The target is leucyl/phenylalanyl-tRNA--protein transferase (aat) from Deinococcus radiodurans: MLAHMPAARTFLQHPDPLTREIAEGYAGGSFLMDNGDGLRWYGVPGRALVPLTEDAGLHVARRMRRELKHFRPSVDLAFDEVIAGCRGHLPGSPERDGEWISDELVEIYQHLHTTGLAHSFEVWQGDELAGGVLGLALGGAFIAESKFHRLTNGSKAALIHLAEHLDRQGFALLDAQIQNPHLATLGVYEVTDKEYRRLLRRALALDVEL

The starting antibody Fv, with VH and VL each numbered sequentially: VH: QVQLQESGPGLVKPSQTLSLTCSFSGFSLSTSGVGVGWIRQPSGKGLEWLAYIYYEDQKSYNPSLKSRLTISKDTSKNQVSLKITSVTAADTAVYFCARDLEEDMRGWPEFDYWGQGTLVTVSS VL: DIQMTQSTSSLSASVGDRVTITCRASQGINNYLSWYQQKPGKAVKLLIKKASKLQSGVPSRFSGSGSGTDYTLTISSLQQEDFATYFCQQYFKFPYTFGQGTKLEIK

A model of the two together, with the target as the first chain:
Amino acid sequence: MLAHMPAARTFLQHPDPLTREIAEGYAGGSFLMDNGDGLRWYGVPGRALVPLTEDAGLHVARRMRRELKHFRPSVDLAFDEVIAGCRGHLPGSPERDGEWISDELVEIYQHLHTTGLAHSFEVWQGDELAGGVLGLALGGAFIAESKFHRLTNGSKAALIHLAEHLDRQGFALLDAQIQNPHLATLGVYEVTDKEYRRLLRRALALDVEL
Amino acid sequence: QVQLQESGPGLVKPSQTLSLTCSFSGFSLSTSGVGVGWIRQPSGKGLEWLAYIYYEDQKSYNPSLKSRLTISKDTSKNQVSLKITSVTAADTAVYFCARDLEEDMRGWPEFDYWGQGTLVTVSS
Amino acid sequence: DIQMTQSTSSLSASVGDRVTITCRASQGINNYLSWYQQKPGKAVKLLIKKASKLQSGVPSRFSGSGSGTDYTLTISSLQQEDFATYFCQQYFKFPYTFGQGTKLEIK
Repeated sequence: MLAHMPAARTFLQHPDPLTREIAEGYAGGSFLMDNGDGLRWYGVPGRALVPLTEDAGLHVARRMRRELKHFRPSVDLAFDEVIAGCRGHLPGSPERDGEWISDELVEIYQHLHTTGLAHSFEVWQGDELAGGVLGLALGGAFIAESKFHRLTNGSKAALIHLAEHLDRQGFALLDAQIQNPHLATLGVYEVTDKEYRRLLRRALALDVEL
Repeated sequence: QVQLQESGPGLVKPSQTLSLTCSFSGFSLSTSGVGVGWIRQPSGKGLEWLAYIYYEDQKSYNPSLKSRLTISKDTSKNQVSLKITSVTAADTAVYFCARDLEEDMRGWPEFDYWGQGTLVTVSS
Repeated sequence: DIQMTQSTSSLSASVGDRVTITCRASQGINNYLSWYQQKPGKAVKLLIKKASKLQSGVPSRFSGSGSGTDYTLTISSLQQEDFATYFCQQYFKFPYTFGQGTKLEIK
């Protein structure tokens, strides 16, 4: 078993051609999805970012902070289950209509997991997988692709625990791509595409591990 | 089968508080990963999104109306309520509740099931 | 805010016609667009999501297309039950906004 090295250069120069191609796309500020017309690279004029700390703007309600201690975080313990959860395919997971994670994209994520680019971040209550985040770790940037819950607050707990973990590990960027009202309640904010690319370049220069 | 139904007072006097209730079946706000939103349509006008509440008491409001709106839920009764304070004639509309799917980083279509609407008239 | 414009407020057609309804966004919305059908006294019905994905239970004569700022709802062979008002909605950037609607009437 080889240790994964999340530094961006490791993936931009990776011997696996698919890993290099995907890393290049994300390093350029694009992201993958399948909106029903096949896999495509997307960009947005306003990129959604998650603050890593409460001082930086992460909003954690007092009730939620109390509940967080009931969720145990982990990395890469349940990758396939996290993908399935993000697709709404786990028992107890919420219904997910209009799924953008196609079968082809699942195969890509599974492959990227074997090369160390794609990761899962889990939260547990006892032995139950309560929620998680599927993402890519590229230098000091974590691109949070999707999240899910199986238990109450699991998705929110996963994102908050992930932000705290990334801060402790020295990451600079937690990228949620597209803003929405659910994310905004956590203090998620938008930057212009130009500012995003500037922040991303700085984050990619960091040599940190998930 | 997913169903939603609005109920409201029909007639409200200016400056009073309008209270609306959405009763639903076929899903739950306690564990389902969905939410309920409120949309209104003044006569002969387009639709206007008002408020949303998610299964974990997470709430969003239309910024132009935020100071007058309160959304709440009673998960044991499968109900969501909306209050609009200090109503005027401009608040006369058909009010709909609709199921809002859980938002992810990459978005979802917003309202897959709607109620039939309830007319509220603000009249002195 | 992203403005959604349906430049045609009313459109007349006959049963069997091919009908096209357009919607323009004030900025690119990356196919984050839904189409709704509204009939008087009836619940609003979601027809199309993600610009082109047909909602379950919606007849295949409905289709959506477009990209960037310009989007289209097409009814390939109009049926009697299709006379209604059609709204687009963007859900790319909060606050989510609707077009003014296009009323489809019997010619």

All structures and outcomes here are computed from predicted models of the interface, and none is measured.

What does VH Y55H do, given that this CDR-H2 tyrosine rests against target T152? Predicted affinity falls, so the starting design remains the current lead. The histidine only grazes target R63 and N153, and although VH E56 gains a salt bridge to target K156, VH Y54 leaves target H182. The smaller ring probably gives up packing without making a firm polar contact in return.

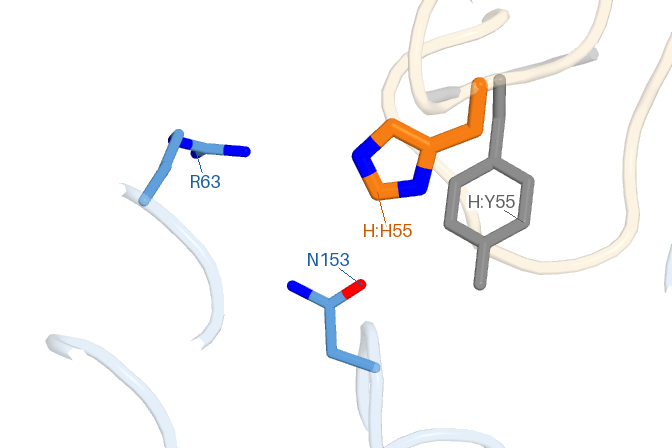
VH Y55H near target R63 and N153, with the old binder laid onto the new pose, the old side chain gray, the new one orange and target residues blue. The close-ups each come from a single predicted structure, whose polar contacts are dashed; the text follows the consensus of the predictions, so the two can differ.

How about VL Y32M, which replaces a CDR-L1 ring lying against target I178? Predicted affinity hardly moves, and the tyrosine stays. Methionine touches both I178 and M33 of the target, suggesting that a flexible hydrophobic chain can cover this patch about as well as a ring.

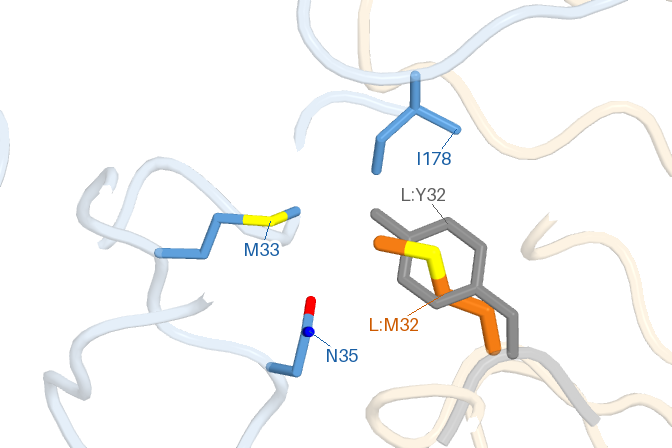
VL Y32M with target M33, N35 and I178.

What if VH Y55L is paired with VH E103R? The tyrosine contacts target T152, while the glutamate, in CDR-H3, lies against target N180 and H182. This mutant is far less likely to bind, by the model, and is dropped. It has no reliable predicted placement, so there are no new contacts to read. Reversing a charge in a loop that lies near target R96 and K147 could be costly, but neither swap can be blamed alone.

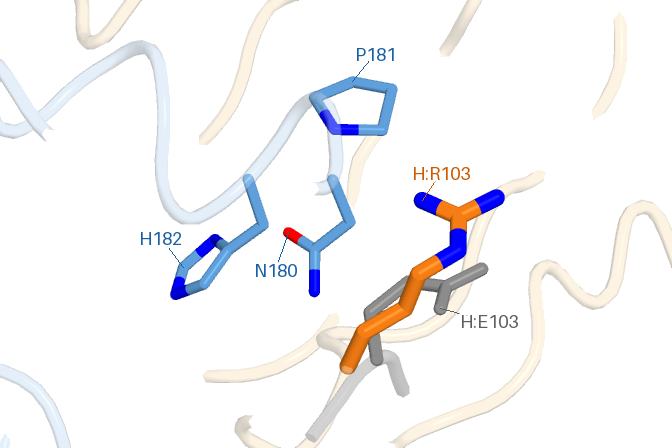
VH E103R with target N180, P181 and H182.

What follows from making VH S32E and VL N30S together? The CDR-H1 serine has no stable partner, and the CDR-L1 asparagine touches target Y42 and hydrogen bonds to the backbone of target G43. Predicted affinity rises, and this mutant becomes the current lead.

VH E32 settles against target H149, T152, N153 and S155 and hydrogen bonds to the target backbone from N153 through K156. VL S30 keeps the Y42 contact but loses the hydrogen bond. A carboxylate suits the exposed backbone NH groups at the start of a helix, which plausibly explains the gain, though the two swaps are not tested separately.

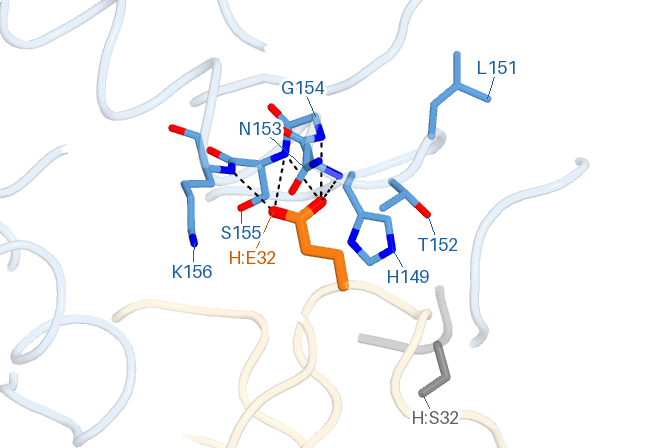
VH S32E with target H149 and L151 through K156, the old binder laid onto the new pose.

Does VH E56T matter, when this CDR-H2 glutamate only brushes target R63, N153 and K156? The swap is predicted to impair binding and is not kept. Threonine meets target T185, but VH E32 loses its bonds to the backbone of target G154 and S155. The glutamate may help through attraction to the nearby positive charges, which needs no tight contact.

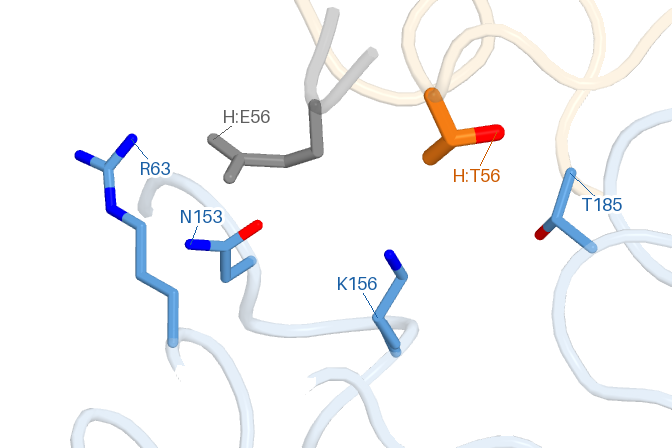
VH E56T with target R63, N153, K156 and T185.

What happens when VH E32S accompanies VH D104M? E32 holds the target backbone from N153 to K156. D104, in CDR-H3, forms a salt bridge with target R96 and hydrogen bonds to target W100, S146 and the K147 backbone. Predicted affinity falls steeply, and the current lead stands. The model cannot place this mutant with confidence. Serine is probably too short to make the glutamate's bonds and methionine cannot replace the aspartate's, so two polar anchors may be lost at once.

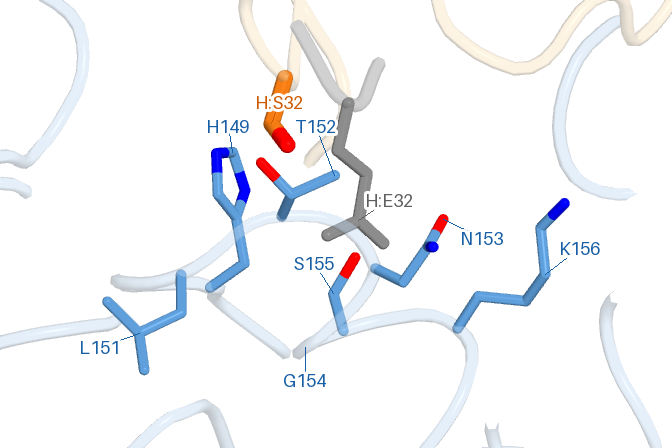
VH E32S with target H149 and L151 through K156.

And VL S30V, where the serine sits against target Y42? By the model, this mutant is more likely to bind, and it takes over as the current lead. Valine touches the same tyrosine, while VL N31 gains target N35 and VL F92 loses target P45. A small, branched hydrophobic side chain probably matches the aromatic ring better than a hydroxyl does.

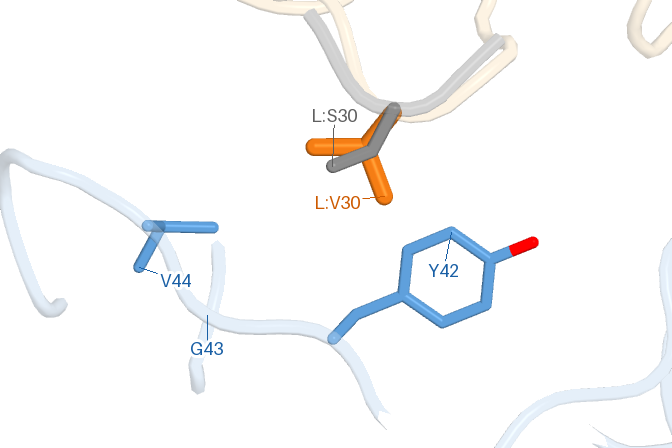
VL S30V with target Y42, G43 and V44.

What should we expect from VH E32V with VH W108Q? The glutamate bonds to the target's N153 to K156 backbone, and the CDR-H3 tryptophan leans on target D97. Predicted affinity is about unchanged, and neither swap is carried forward.

The binder shifts its position. VH V32 lies against target H149, R150 and L151, and VH Q108 hydrogen bonds to target N180 and the Q179 backbone. These contacts may offset the lost glutamate network, so E32 is not indispensable in every setting.

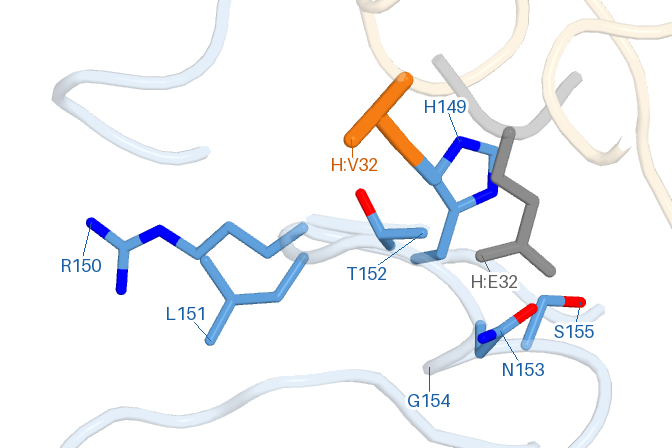
VH E32V with target H149 through S155.

How do the larger CDR-L3 side chains of VL F92Y and VL F94W fare? F92 covers target V44 and I178, and F94 covers target P181. The mutant is about as likely to bind, by the model, so both phenylalanines stay. The new rings touch the same partners, and the added size and polar groups seem to find little to do.

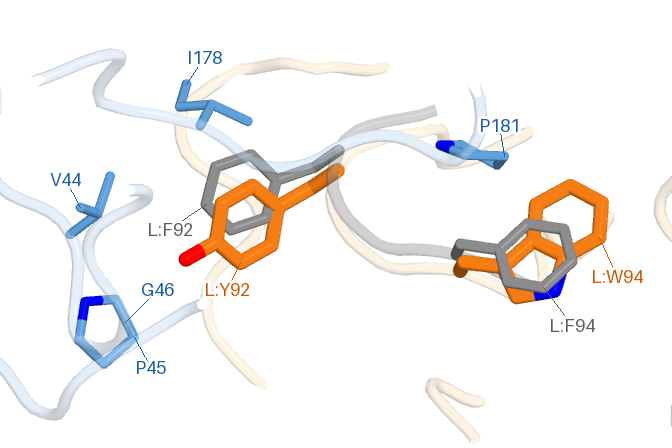
VL F92Y and F94W with target V44, P45, G46, I178 and P181.

What about VH Y52W, at a CDR-H2 position with no lasting target contact in the current lead? Predicted affinity drops, and the tyrosine is retained. Tryptophan scarcely reaches target P181. A few contacts appear elsewhere, but VH E102 loses target H182 and VL Y32 loses target M33. The bulk may disturb neighbouring loops, though the contacts give no clear explanation.

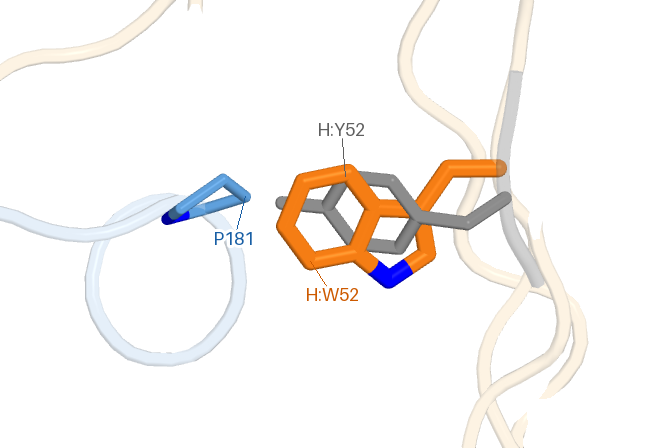
VH Y52W with target P181.

Where does combining VH Y55Q with VL Y96P take us? VH Y55 now touches target T152 and hydrogen bonds to target N153, while VL Y96, in CDR-L3, rests on target P181. Predicted affinity holds roughly level, and the current lead is unchanged. Glutamine hydrogen bonds to target N153 and K156, whereas proline makes only glancing contact with P181. A polar gain may balance a packing loss, or both swaps may be nearly neutral.

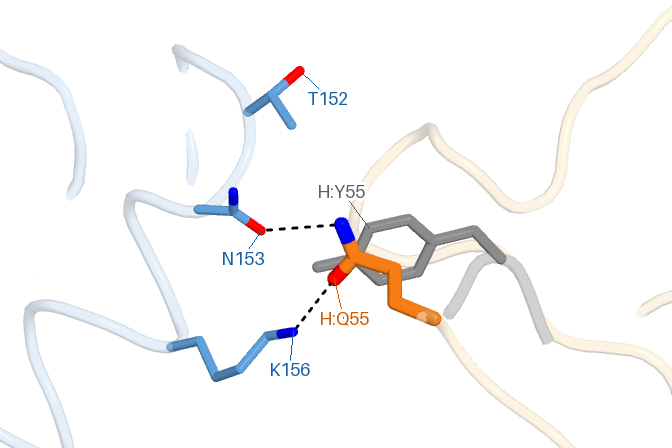
VH Y55Q with target T152, N153 and K156.

What comes of VH Y55N together with VH Q58D, both in CDR-H2? The tyrosine contacts target T152 and N153, and the glutamine lies against target T185. The pair is predicted to improve binding slightly, making this mutant the current lead.

VH N55 hydrogen bonds to target N153 and K156, and VH D58 keeps T185 while adding a salt bridge to K156. An amide and an acid converging on one lysine is a plausible source of the gain, although their shares cannot be separated.

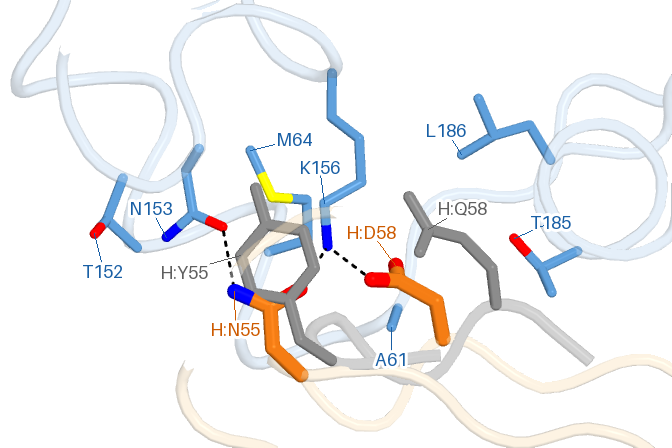
VH Y55N and Q58D near target T152, N153, K156 and T185, the old binder laid onto the new pose.

How does the interface respond to VH E32T plus VH D104E? E32 bonds to target H149 and the N153 to K156 backbone, and D104 engages target R96, W100, S146, K147 and N180. Predicted affinity falls sharply, and both swaps are discarded.

The binder moves, leaving VH T32 against target P94. VH E104 still touches target R96 but forms its salt bridge with target K147, and the bonds to W100 and S146 are gone. VH Y54 also loses target P181 and H182. The extra methylene may misplace the carboxylate despite preserving its charge, but the loss of E32 could contribute as well.

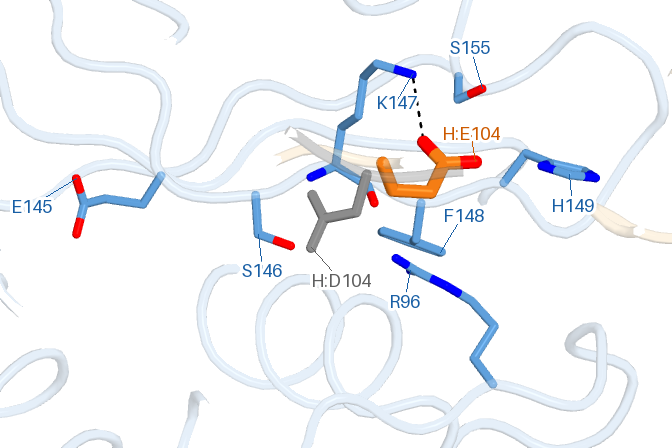
VH D104E with target R96, E145 through H149, and S155.

What does VH M105D do, where the CDR-H3 methionine nestles among target A144, S146, K147 and A176? It is predicted to impair binding severely, and the methionine stays. Aspartate gains a salt bridge and a backbone hydrogen bond with target K147 but no longer reaches either alanine. Those new bonds probably cannot repay the lost hydrophobic packing and the cost of stripping water from a charge.

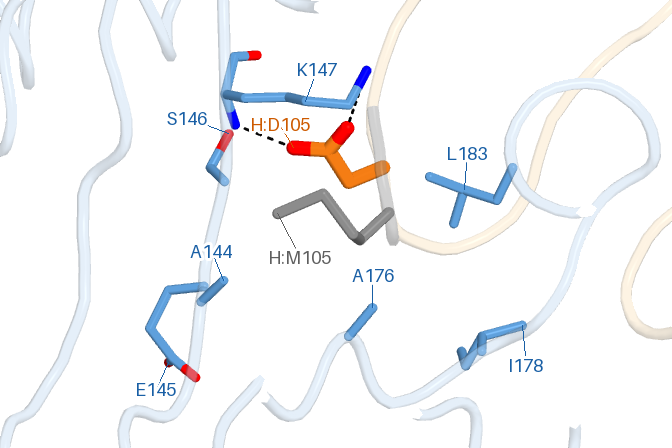
VH M105D with target A144 through K147, A176, I178 and L183.

The best design overall carries VH S32E, Y55N and Q58D with VL N30V, and by the model it is far more likely to bind than the start: VH: QVQLQESGPGLVKPSQTLSLTCSFSGFSLSTEGVGVGWIRQPSGKGLEWLAYIYNEDDKSYNPSLKSRLTISKDTSKNQVSLKITSVTAADTAVYFCARDLEEDMRGWPEFDYWGQGTLVTVSS VL: DIQMTQSTSSLSASVGDRVTITCRASQGIVNYLSWYQQKPGKAVKLLIKKASKLQSGVPSRFSGSGSGTDYTLTISSLQQEDFATYFCQQYFKFPYTFGQGTKLEIK

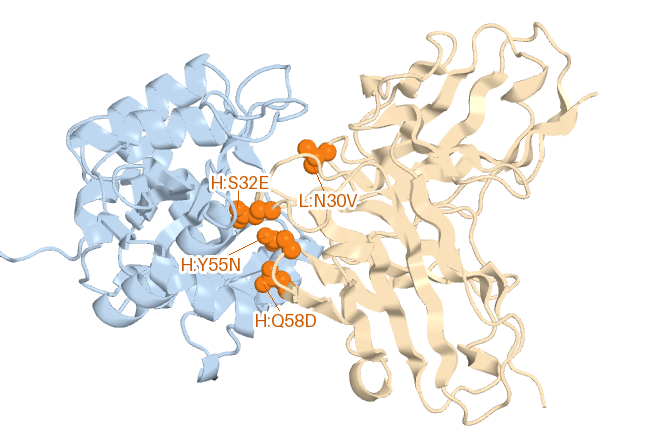
The whole final complex, with the target pale blue, the binder pale orange and the side chains that differ from the start as orange spheres.

So what does this target want? The predictions favor a CDR-H3 with hydrophobic VH M105 reaching target A144 and A176, beside a short acid, VH D104, at target R96, W100 and S146. VH E103 also pairs with target R96, and VH R106 with target E145, though that arginine is never varied.

Around target N153 to K156, they favor acids and hydrogen bond partners: VH E32 on the backbone, an amide at VH 55, and acids at VH 56 and 58. Much of that evidence comes from paired swaps. On VL, they favor a small hydrophobic residue at position 30 against target Y42, while phenylalanines suffice at 92 and 94.

The predictions argue against aspartate at VH 105, histidine at VH 55, threonine at VH 56 and tryptophan at VH 52. With less certainty about the individual swaps, they also discourage reversing the charge at VH 103 and removing or lengthening the acid at VH 104.